The surface covered by the binder on flagellar assembly protein H, from Bacillota, was largely helical and rich in glutamate, with hydrophobic side chains lying among the charges. The binder was an antibody Fv, composed of heavy-chain (HC) and light-chain (LC) variable domains. All structures were modelled, and every effect on binding was a prediction rather than a measurement.

Target sequence, possibly a single domain of the protein: MERIQEEMVKMSQDERDRYLYLREAMAASDRVSQLQSAENRGRREGKEEGRKEGIYQGKILTQISMIQKKVKKNKNLEQIVDELEEPMEEIKPIYDQVKQHPDKTAEEIYNLINNE

Starting design: VH: DVQLQESGPSLVKPSQTLSLTCSVTGDSVRYGPWSWIRKFPGNRLEYMGYVYLGKVTSYNPSLKSRISITRDTSKNQYYLDLNSVTTEDTATYYCANLRYGYWGQGTLVTVSA VL: DIVLTQSPATLSVTPGNSVSLSCRASQSVSKHLHWYQQKSHESPRLLIKYASRSVSGIPSRFRGRGRGTRFRLSINSVETEDFGMYFCQQSSSSPLTFGGGTKLEIK

Structure prediction before any mutation:
């Protein structure tokens, strides 16, 4: 943890935003896992699925927010993929929605694209 | 442990639709992109496309008019439909999640009259 | 589409010697270049992600380097199980593309 904080000081703002995104996802996963350690086995599957859903939602919302900031700075898709160090397959669909909906919040964009 | 398994016909006639199923265990097709990739004779790999975020898909433009990739989260499966096949579609077809390096065993599909 | 050109097409090596495989991209892919191994009758196996990042379960004799348009995969002290096909793959631009492969074979 201490070494990670030192690396953050050396990063650009965009790299720092990506690092914080990953740290938040890990922390959420840790908290859910701690709760499950005190539980009976019959409920683990429901809690584990809820934990995965929460981590997934947090990841997507953070990606939307970071992509919105980069689009406002006039960065193109390839630049955004490079700076976030995430797969093109995951960034492109979010980027397309952000470009189409410049006035929507991250949560509004999330609700648009997360249709099951 | 995450496992991907392709299933479907090994022989398809020209002009028919090639339909394959990928069954996934150990992870959910609900999360992240799930892809189809094929390997032609001569070891050339071609990325075909993926399904992600519900109905969001992206296809290789070379296949755009012929390809459909869909998923069923209740069965934890996703599917490839390739229309109007020719002998040039003969290949080993893989389902994959490239983020984590998960690949199925591959299934050889031969397109022959 | 980004073209990935791998060289050489075939590389013959005596086990115990070290080799280096090349992948050149038609335009910059930054660090979004990944390496796979595919042995006969097996599915591809991810060796290196993001040019130089290690993958759990992959022997340390596999090392990647490069950025932009030029990448290399090094295999130190090749073992008999290392023979097979090696592919690079880019994830910087859509559609995702693979290189034509390098066949690593026994000399």
């Amino acid at each position: 943890m201490e070494r990670i904080q030192e690396e953050m000081v050396k990063m650009s703002q965009d790299e720092r935003d990506r690092y914080l995104y990953l740290r938040e996802a890990m922390a959420a996963s840790d908290r859910v896992s701690q709760l499950q350690s005190a539980e009976n086995r019959g409920r683990r599957e429901g809690k584990e699925e809820g934990r995965k859903e929460g981590i997934y939602q947090g990841k997507i919302l953070t990606q939307i927010s970071m992509i919105q900031k980069k689009v406002k700075k006039n960065k193109n898709l390839e630049q955004i993929v490079d700076e976030l160090e995430e797969p093109m397959e995951e960034i492109k669909p979010i980027y397309d929605q952000v470009k189409q909906h410049p006035d929507k919040t991250a949560e509004e964009i999330y609700n648009l694209i997360n249709n099951e | 442990d995450v496992q991907l398994q392709e299933s479907g016909p090994s022989l398809v006639k020209p002009s028919q639709t090639l339909s394959l199923t990928c069954s996934v265990t150990g992870d959910s097709v609900r999360y992240g992109p799930w892809s189809w990739i094929r390997k032609f004779p001569g070891n050339r790999l071609e990325y075909m496309g993926y399904v992600y975020l519900g109905k969001v898909t992206s296809y290789n433009p070379s296949l755009k008019s012929r390809i459909s990739i869909t998923r069923d989260t209740s069965k934890n499966q996703y599917y490839l439909d390739l229309n109007s096949v020719t002998t040039e579609d003969t290949a080993t077809y893989y389902c994959a999640n490239l983020r984590y390096g998960y690949w199925g065993q591959g299934t050889l599909v031969t397109v022959s009259a | 589409d980004i073209v990935l050109t791998q060289s050489p097409a075939t590389l013959s090596v005596t086990p115990g010697n070290s080799v280096s495989l090349s992948c050149r991209a038609s335009q910059s892919v930054s660090k979004h270049l990944h390496w796979y191994q595919q042995k006969s009758h097996e599915s591809p196996r991810l060796l290196i992600k993001y040019a130089s990042r290690s993958v759990s379960g992959i022997p340390s004799r596999f090392r990647g380097r490069g950025r932009g348009t030029r990448f290399r995969l090094s295999i130190n002290s090749v073992e008999t199980e290392d023979f097979g096909m090696y592919f690079c793959q880019q994830s910087s631009s859509s559609p995702l593309t693979f290189g034509g492969g390098t066949k690593l074979e026994i000399k």

Residues were numbered sequentially along each chain, not by an antibody scheme, and those without an HC or LC prefix belong to the target. Initially, CDR-H1 lay against E49, K52, E53 and Y56 and reached E89 and E90. CDR-H2 covered I60, P93 and I113, while CDR-H3 and the light chain met the stretch from V81 to K92. A script chose the mutations, and each candidate was compared with the reference, the best design up to that point.

For the HC Y52R + LC R53A candidate, the interface was predicted to bind far worse. HC Y52, in CDR-H2, had rested on E90 and P93, and LC R53, in CDR-L2, had formed a salt bridge with E85. Arginine may have been a poor substitute for a ring against proline, and alanine could not pair with glutamate, but no reliable model of the complex emerged to test either explanation.

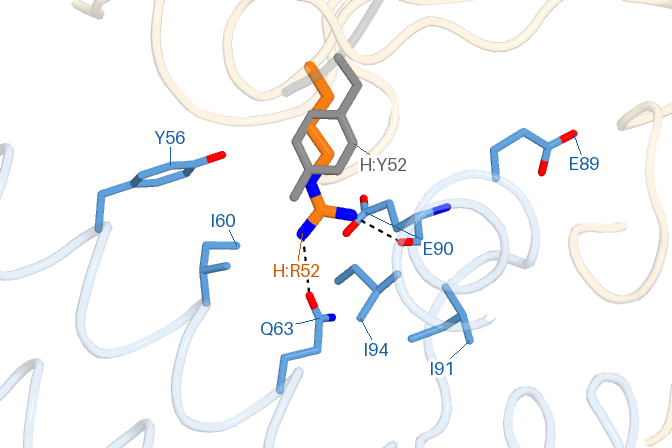
HC Y52R near target Y56, I60, E89 and E90, with the old side chain in gray, the new one in orange and target residues in blue. Dashes in these pictures mark polar contacts in a single prediction; the text follows the consensus of the predictions, so the two can differ.

For binding to the target, HC Y31R + HC K55R was predicted to be beneficial, and this candidate became the reference. In CDR-H1, the tyrosine's hydrogen bonds to E49 and E53 gave way to salt bridges, while the arginine preserved contact with K52 and Y56. Pairing with the glutamates plausibly outweighed the like charge of K52. In CDR-H2, HC R55 lay against E116, where the lysine had only grazed N115. LC S91 also gained a backbone hydrogen bond with M88, although HC S35 lost its bond to E89. Neither mutation could be credited alone.

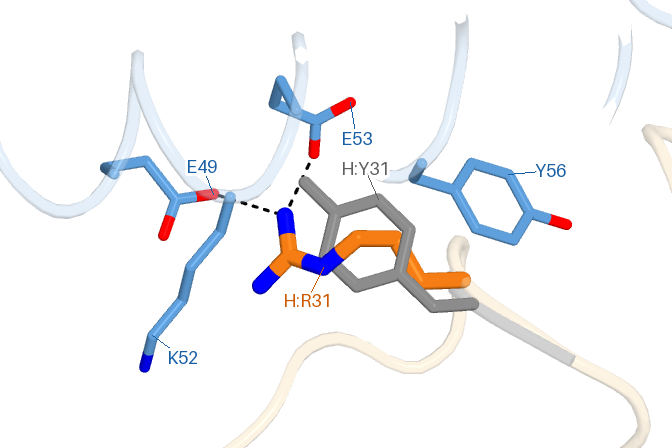
HC Y31R beside target E49, K52, E53 and Y56.

Following HC R31T + HC Y50L + LC S91T, the modelled complex showed impaired binding. The short, neutral HC T31 retained Y56 but lost the salt bridges to E49 and E53. In CDR-H2, HC L50 lacked the hydroxyl that had bonded to the E89 backbone and scarcely reached that residue. LC T91, in CDR-L3, kept the serine's contacts, so the heavy-chain losses seemed the likelier cause.

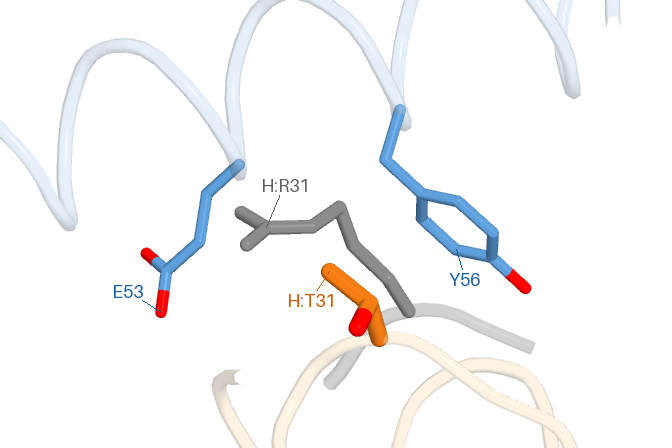
HC R31T beside target E53 and Y56, with the old binder superimposed on the new pose.

The consequence of HC R31M + LC S30H + LC S94W was a predicted loss of affinity. HC M31 still lay along K52 and Y56 but could not form salt bridges. In CDR-L1, LC H30 touched D82 without the serine's hydrogen bond. LC W94, in CDR-L3, added contact with M88 and K92, which apparently did not offset these losses and those of the backbone bonds to M88 and E89.

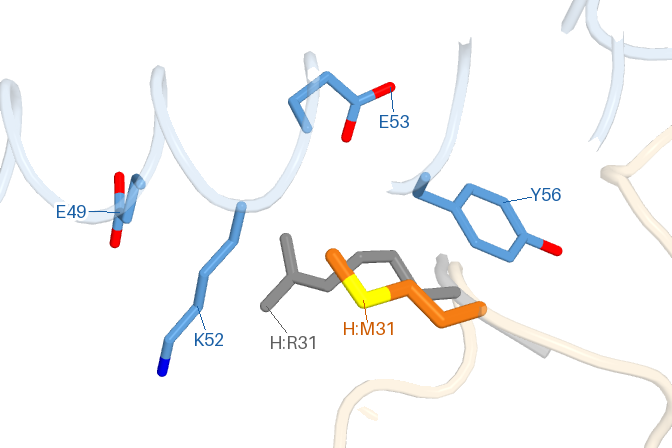
HC R31M beside target E49, K52, E53 and Y56.

With LC H32D, the computed hold of the binder on the target loosened. This CDR-L1 histidine had hydrogen-bonded to the V81 backbone and lain against V81, E85 and E86. The aspartate surrendered those contacts and placed a negative charge near D82. Repulsion and poorer packing probably outweighed the salt bridges that LC K31 gained with D82 and E85.

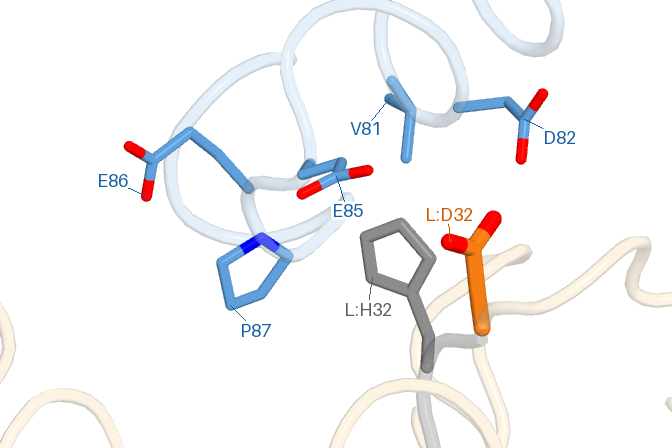
LC H32D beside target V81, D82, E85 and E86.

For the HC R30P + HC R99G + LC L96N candidate, predicted binding was far worse, and the complex could not be modelled with confidence. HC R30, in CDR-H1, had paired with E53, and HC R99, in CDR-H3, with E86 and E90, despite nearby K59. LC L96, in CDR-L3, had rested on E89. Removing both arginines from such an acidic surface was a plausible cause, although the individual effects remained unresolved.

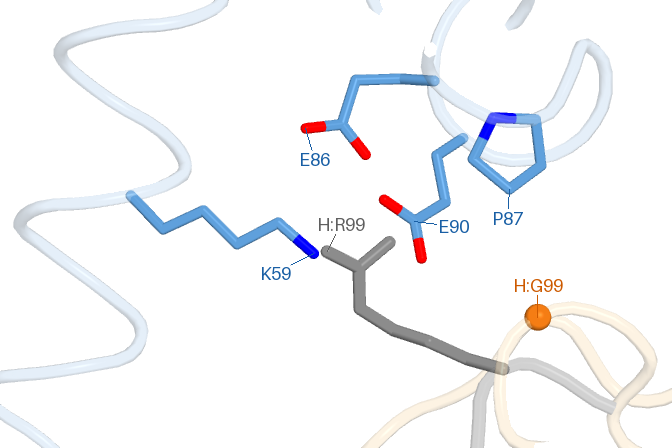
HC R99G near target K59, E86, P87 and E90.

For predicted binding, LC L96Y was essentially inconsequential, and it was not retained. The tyrosine kept the leucine's contact with E89 and added a hydrogen bond to its backbone. The new bond may merely have repaid the cost of withdrawing polar groups from water.

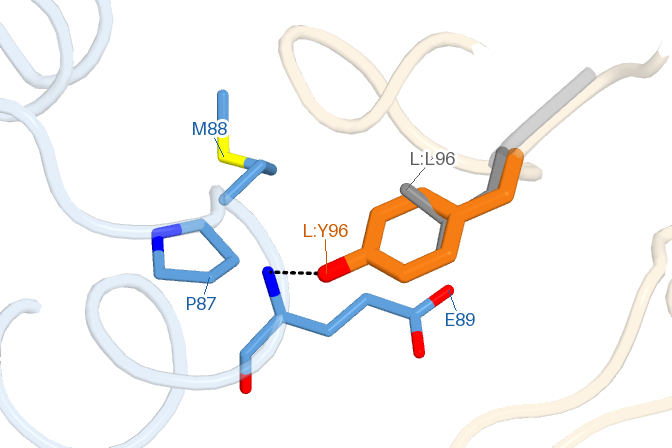
LC L96Y beside target P87, M88 and E89.

Following HC R30H + HC Y52R, the complex showed severely impaired binding in the prediction, with no dependable pose. The shorter, mostly neutral histidine was unlikely to sustain the salt bridge to E53, and arginine again displaced the ring that had covered E90 and P93. Suspicion fell on HC R52, although it was never examined alone.

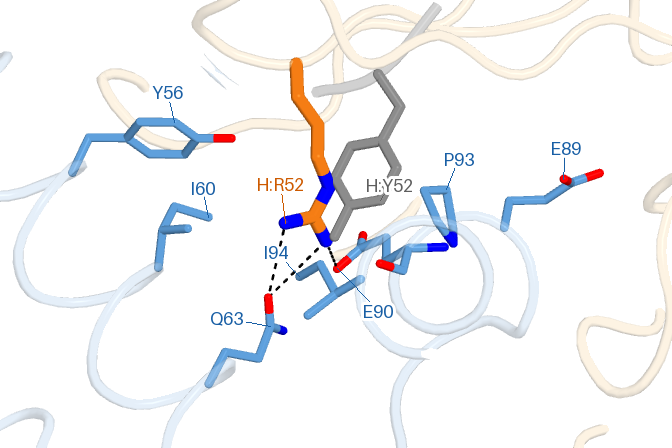
HC Y52R near target Y56, I60, E90 and P93.

The consequence of LC S92W was a predicted gain in affinity, and it was carried into the reference. The CDR-L3 serine had only brushed V81 and M88, whereas the tryptophan spread across E78, V81 and D82. As the sole mutation, it accounted for the gain, probably because its broad ring covered surface beyond the reach of serine.

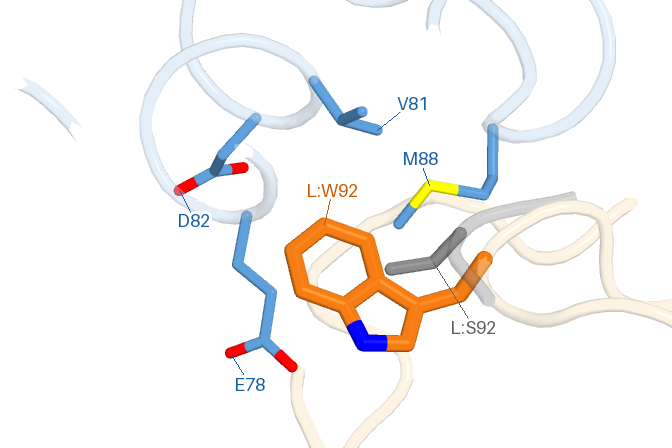
LC S92W beside target E78, V81, D82 and M88.

With HC P33K + HC Y52F + LC H32E, the modelled hold on the target tightened, and all three mutations entered the reference. The binder also shifted position. In CDR-H1, HC K33 exchanged the proline's contact with E90 for a hydrogen bond to the E89 backbone, while HC F52 kept P93 but left E90. LC E32 moved from the histidine's site at V81 and E86 to lie against P87 and M88, bonding to the backbone of M88 and E89 despite the latter's like charge. HC L53 gained contact with N114 and HC R55 a backbone bond with I113, while HC Y47 and HC Y50 released E89. Unlike the earlier aspartate, LC E32 had backbone partners, perhaps owing to its greater reach or to the accompanying mutations.

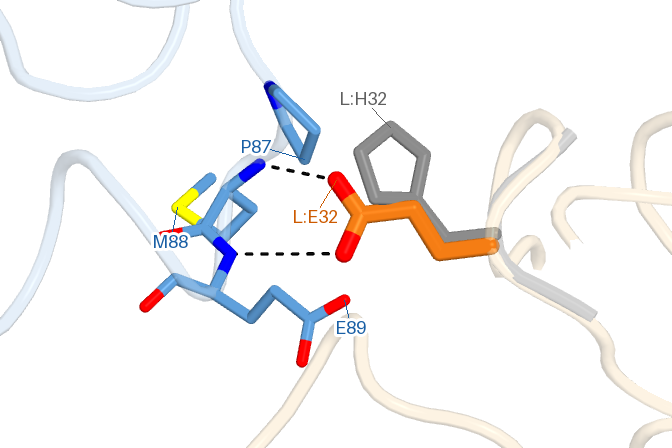
LC H32E beside target P87, M88 and E89, with the old binder superimposed on the new pose.

For the LC S91G candidate, the interface was predicted to bind much as before, and the reference stood. Glycine gave up most of the serine's contact with E89, while LC H34 gained a hydrogen bond to that residue. The two changes may have cancelled.

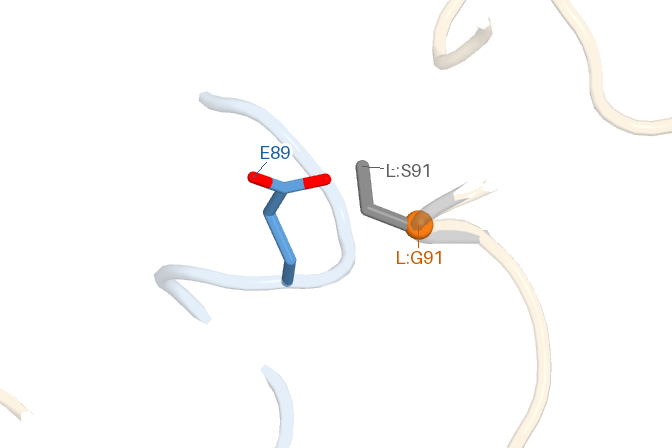
LC S91G beside target E89.

For binding to the target, HC R31K + HC L53H + LC Y50P was predicted to be very harmful, and no trustworthy pose was obtained. HC K31 preserved the charge that had paired with E49 and E53, but lacked arginine's broad guanidinium group. Histidine put a polar ring where HC L53 had met I113 and N114. In CDR-L2, proline removed the ring and hydroxyl with which LC Y50 had engaged P87 and E89. Whether lysine alone would have served remained unknown.

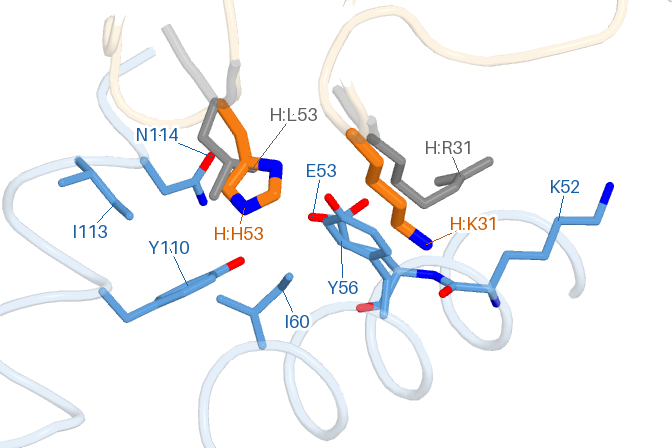
HC L53H and HC R31K near target K52, E53, Y56, I113 and N114, with the variant superimposed on the earlier design's pose.

Following the reversion LC E32H, the modelled complex showed greatly impaired binding. The binder shifted again, and the histidine lay against V81, D82 and E85, abandoning the glutamate's backbone bonds to M88 and E89. HC K33 also lost its bond to E89, although HC Y50 regained one. This single change showed that the reference depended on LC E32, probably as an anchor for its pose.

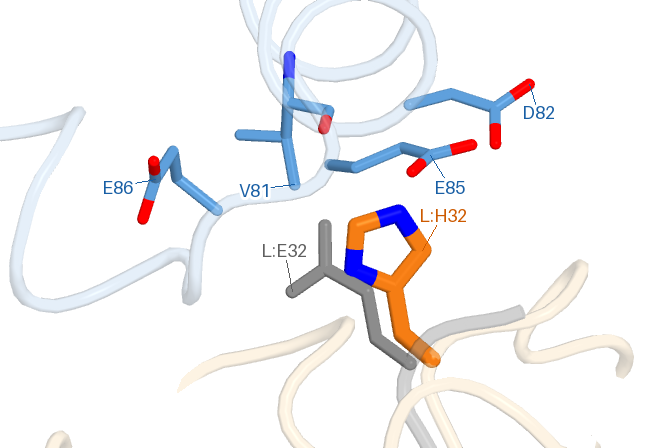
LC E32H beside target V81, D82, E85 and E86, with the old binder superimposed on the new pose.

The consequence of HC K33Y + LC S91N was a large predicted loss of affinity. HC Y33 bonded to the backbone of E90 instead of E89 and lay against E90 and P93, while LC N91 only skimmed P87, M88 and E89. HC R99 recovered a salt bridge with E86, but LC E32 lost its bond to the E89 backbone and HC V56 left Q97. Weaker anchoring at E89, together with removal of a positive charge, may have outweighed the new contacts.

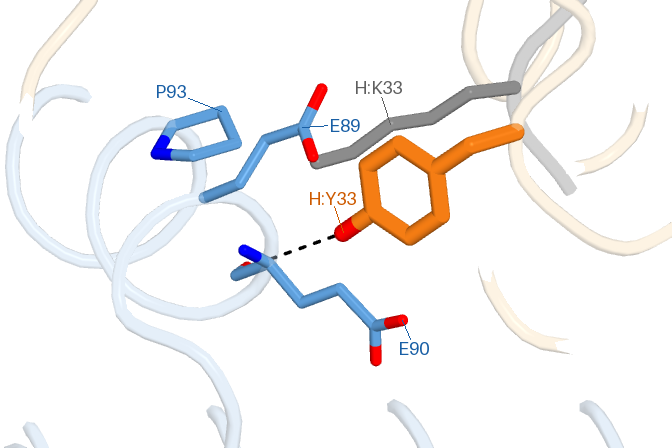
HC K33Y beside target E89, E90 and P93.

With HC R30H + HC F52I + LC Y50E, the predicted hold loosened greatly, and the binder could not be placed reliably. HC R30 had rested against E53, HC F52 against P93 and LC Y50 against P87. The mutations removed both aromatic rings from their proline partners and replaced a hydrogen-bond donor to E89 with a like charge, any of which could have contributed.

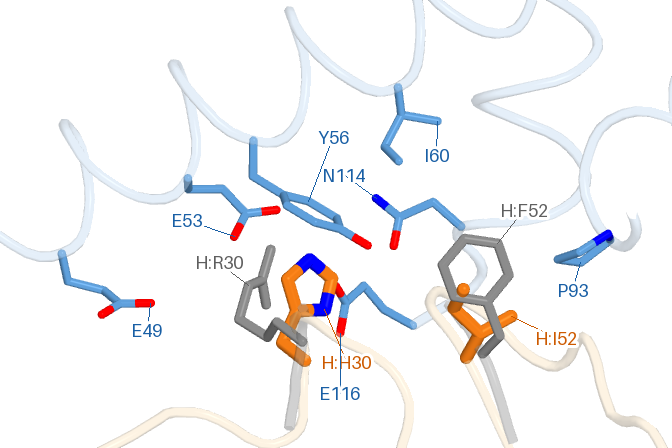
HC F52I and HC R30H near target E53, Y56, I60 and P93, with the variant superimposed on the earlier design's pose.

For the HC S28A + HC G54T + LC S91T candidate, the interface was computed to bind far worse. HC A28, in CDR-H1, remained marginal to E49, and LC T91 kept the contact with E89. HC T54, replacing a CDR-H2 glycine that had hardly met the target, gained a backbone bond with I113 and contact with N114, N115 and E116. The contacts did not explain the decline, although the loop may have needed glycine's conformational freedom.

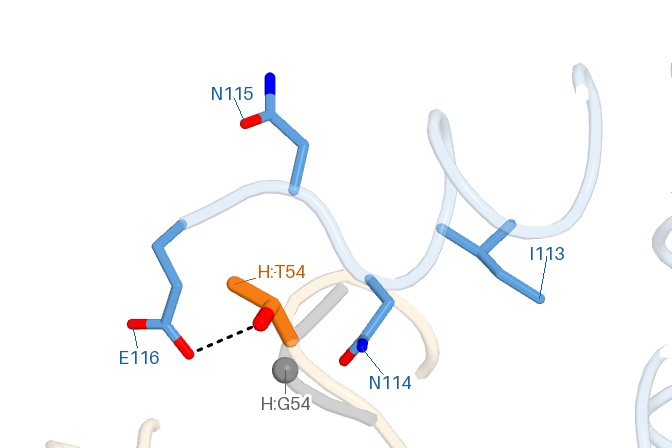
HC G54T beside target I113, N114, N115 and E116.

For predicted binding, HC F52Y + HC L53I was very harmful, leaving no credible model of the complex. The original side chains had contacted P93, I113 and N114, and both substitutions were conservative. Since tyrosine had been accommodated in the earlier pose, either the shifted interface had no room for its hydroxyl or the branching of isoleucine may have disturbed the loop.

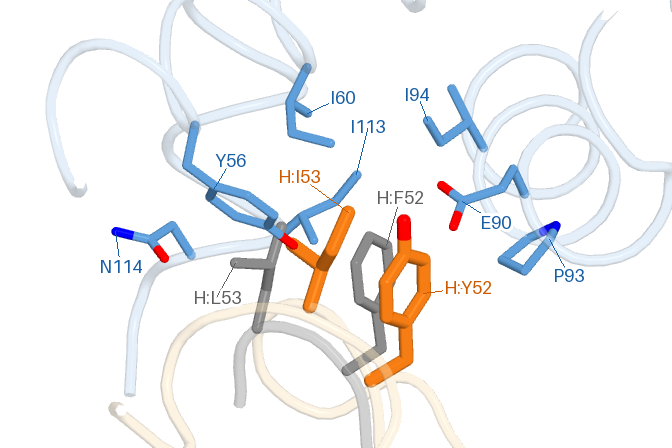
HC L53I and HC F52Y near target I60, P93, I113 and N114.

Following HC R31W + HC Y50I, predicted binding was severely impaired, and the pose was uncertain. Tryptophan could not reproduce the arginine's salt bridges with E49 and E53. HC Y50 had been only in slight contact with P93, which pointed towards HC W31 as the cause, although the tyrosine might also have supported the binder's own structure.

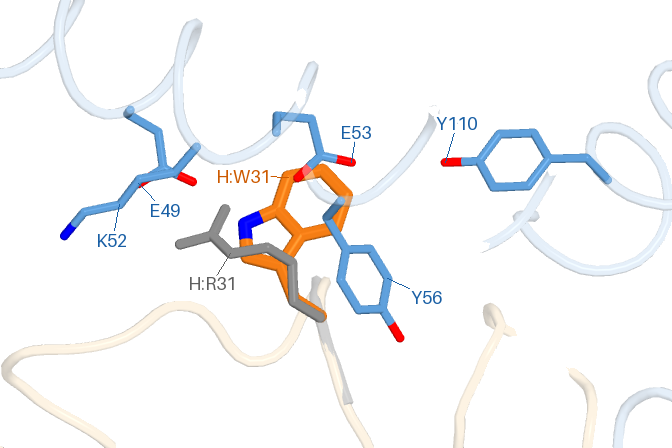
HC R31W near target E49, K52, E53 and Y56, with the variant superimposed on the earlier design's pose.

The best design overall therefore carried HC Y31R + HC P33K + HC Y52F + HC K55R + LC H32E + LC S92W. It was predicted to bind far better than the starting design, and its interface was modelled with confidence.

Final design: VH: DVQLQESGPSLVKPSQTLSLTCSVTGDSVRRGKWSWIRKFPGNRLEYMGYVFLGRVTSYNPSLKSRISITRDTSKNQYYLDLNSVTTEDTATYYCANLRYGYWGQGTLVTVSA VL: DIVLTQSPATLSVTPGNSVSLSCRASQSVSKELHWYQQKSHESPRLLIKYASRSVSGIPSRFRGRGRGTRFRLSINSVETEDFGMYFCQQSWSSPLTFGGGTKLEIK

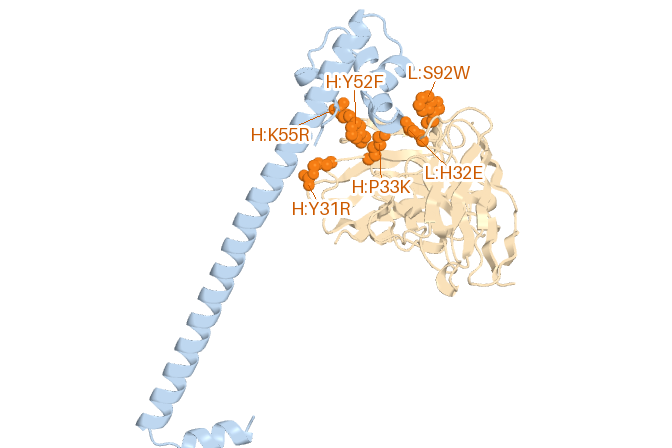
The whole final complex, with the target in pale blue, the binder in pale orange and side chains that differ from the start as orange spheres.

Taken together, the predictions favored positive charge opposite the target's exposed glutamates, with HC R31 pairing with E49 and E53 and HC R99 with E90. Along P87 to E89, they favored side chains able to bond to the backbone, namely HC K33 and LC E32, supported by the ring and hydroxyl of LC Y50. They also favored aromatic or aliphatic cover for the hydrophobic patches: HC F52 on P93, HC L53 and HC V56 at I113, and LC W92, which first covered V81 and finally lay against M88. HC R55 and the framework residues HC R71 and HC T73 completed the contact with the target's C-terminal end. The evidence was firmest for LC W92 and LC E32, whose effects were isolated.

The predictions disfavored a short acidic side chain beside D82, a return to histidine at LC 32 and, less certainly because the mutations came in combinations, loss of the interface arginines, of the aromatic ring at HC 52 or of the glycine at HC 54. Additional contacts alone did not ensure a predicted gain. The favored binder matched charges at the glutamates, satisfied the backbone around E89 and laid nonpolar side chains over the prolines, M88 and I113.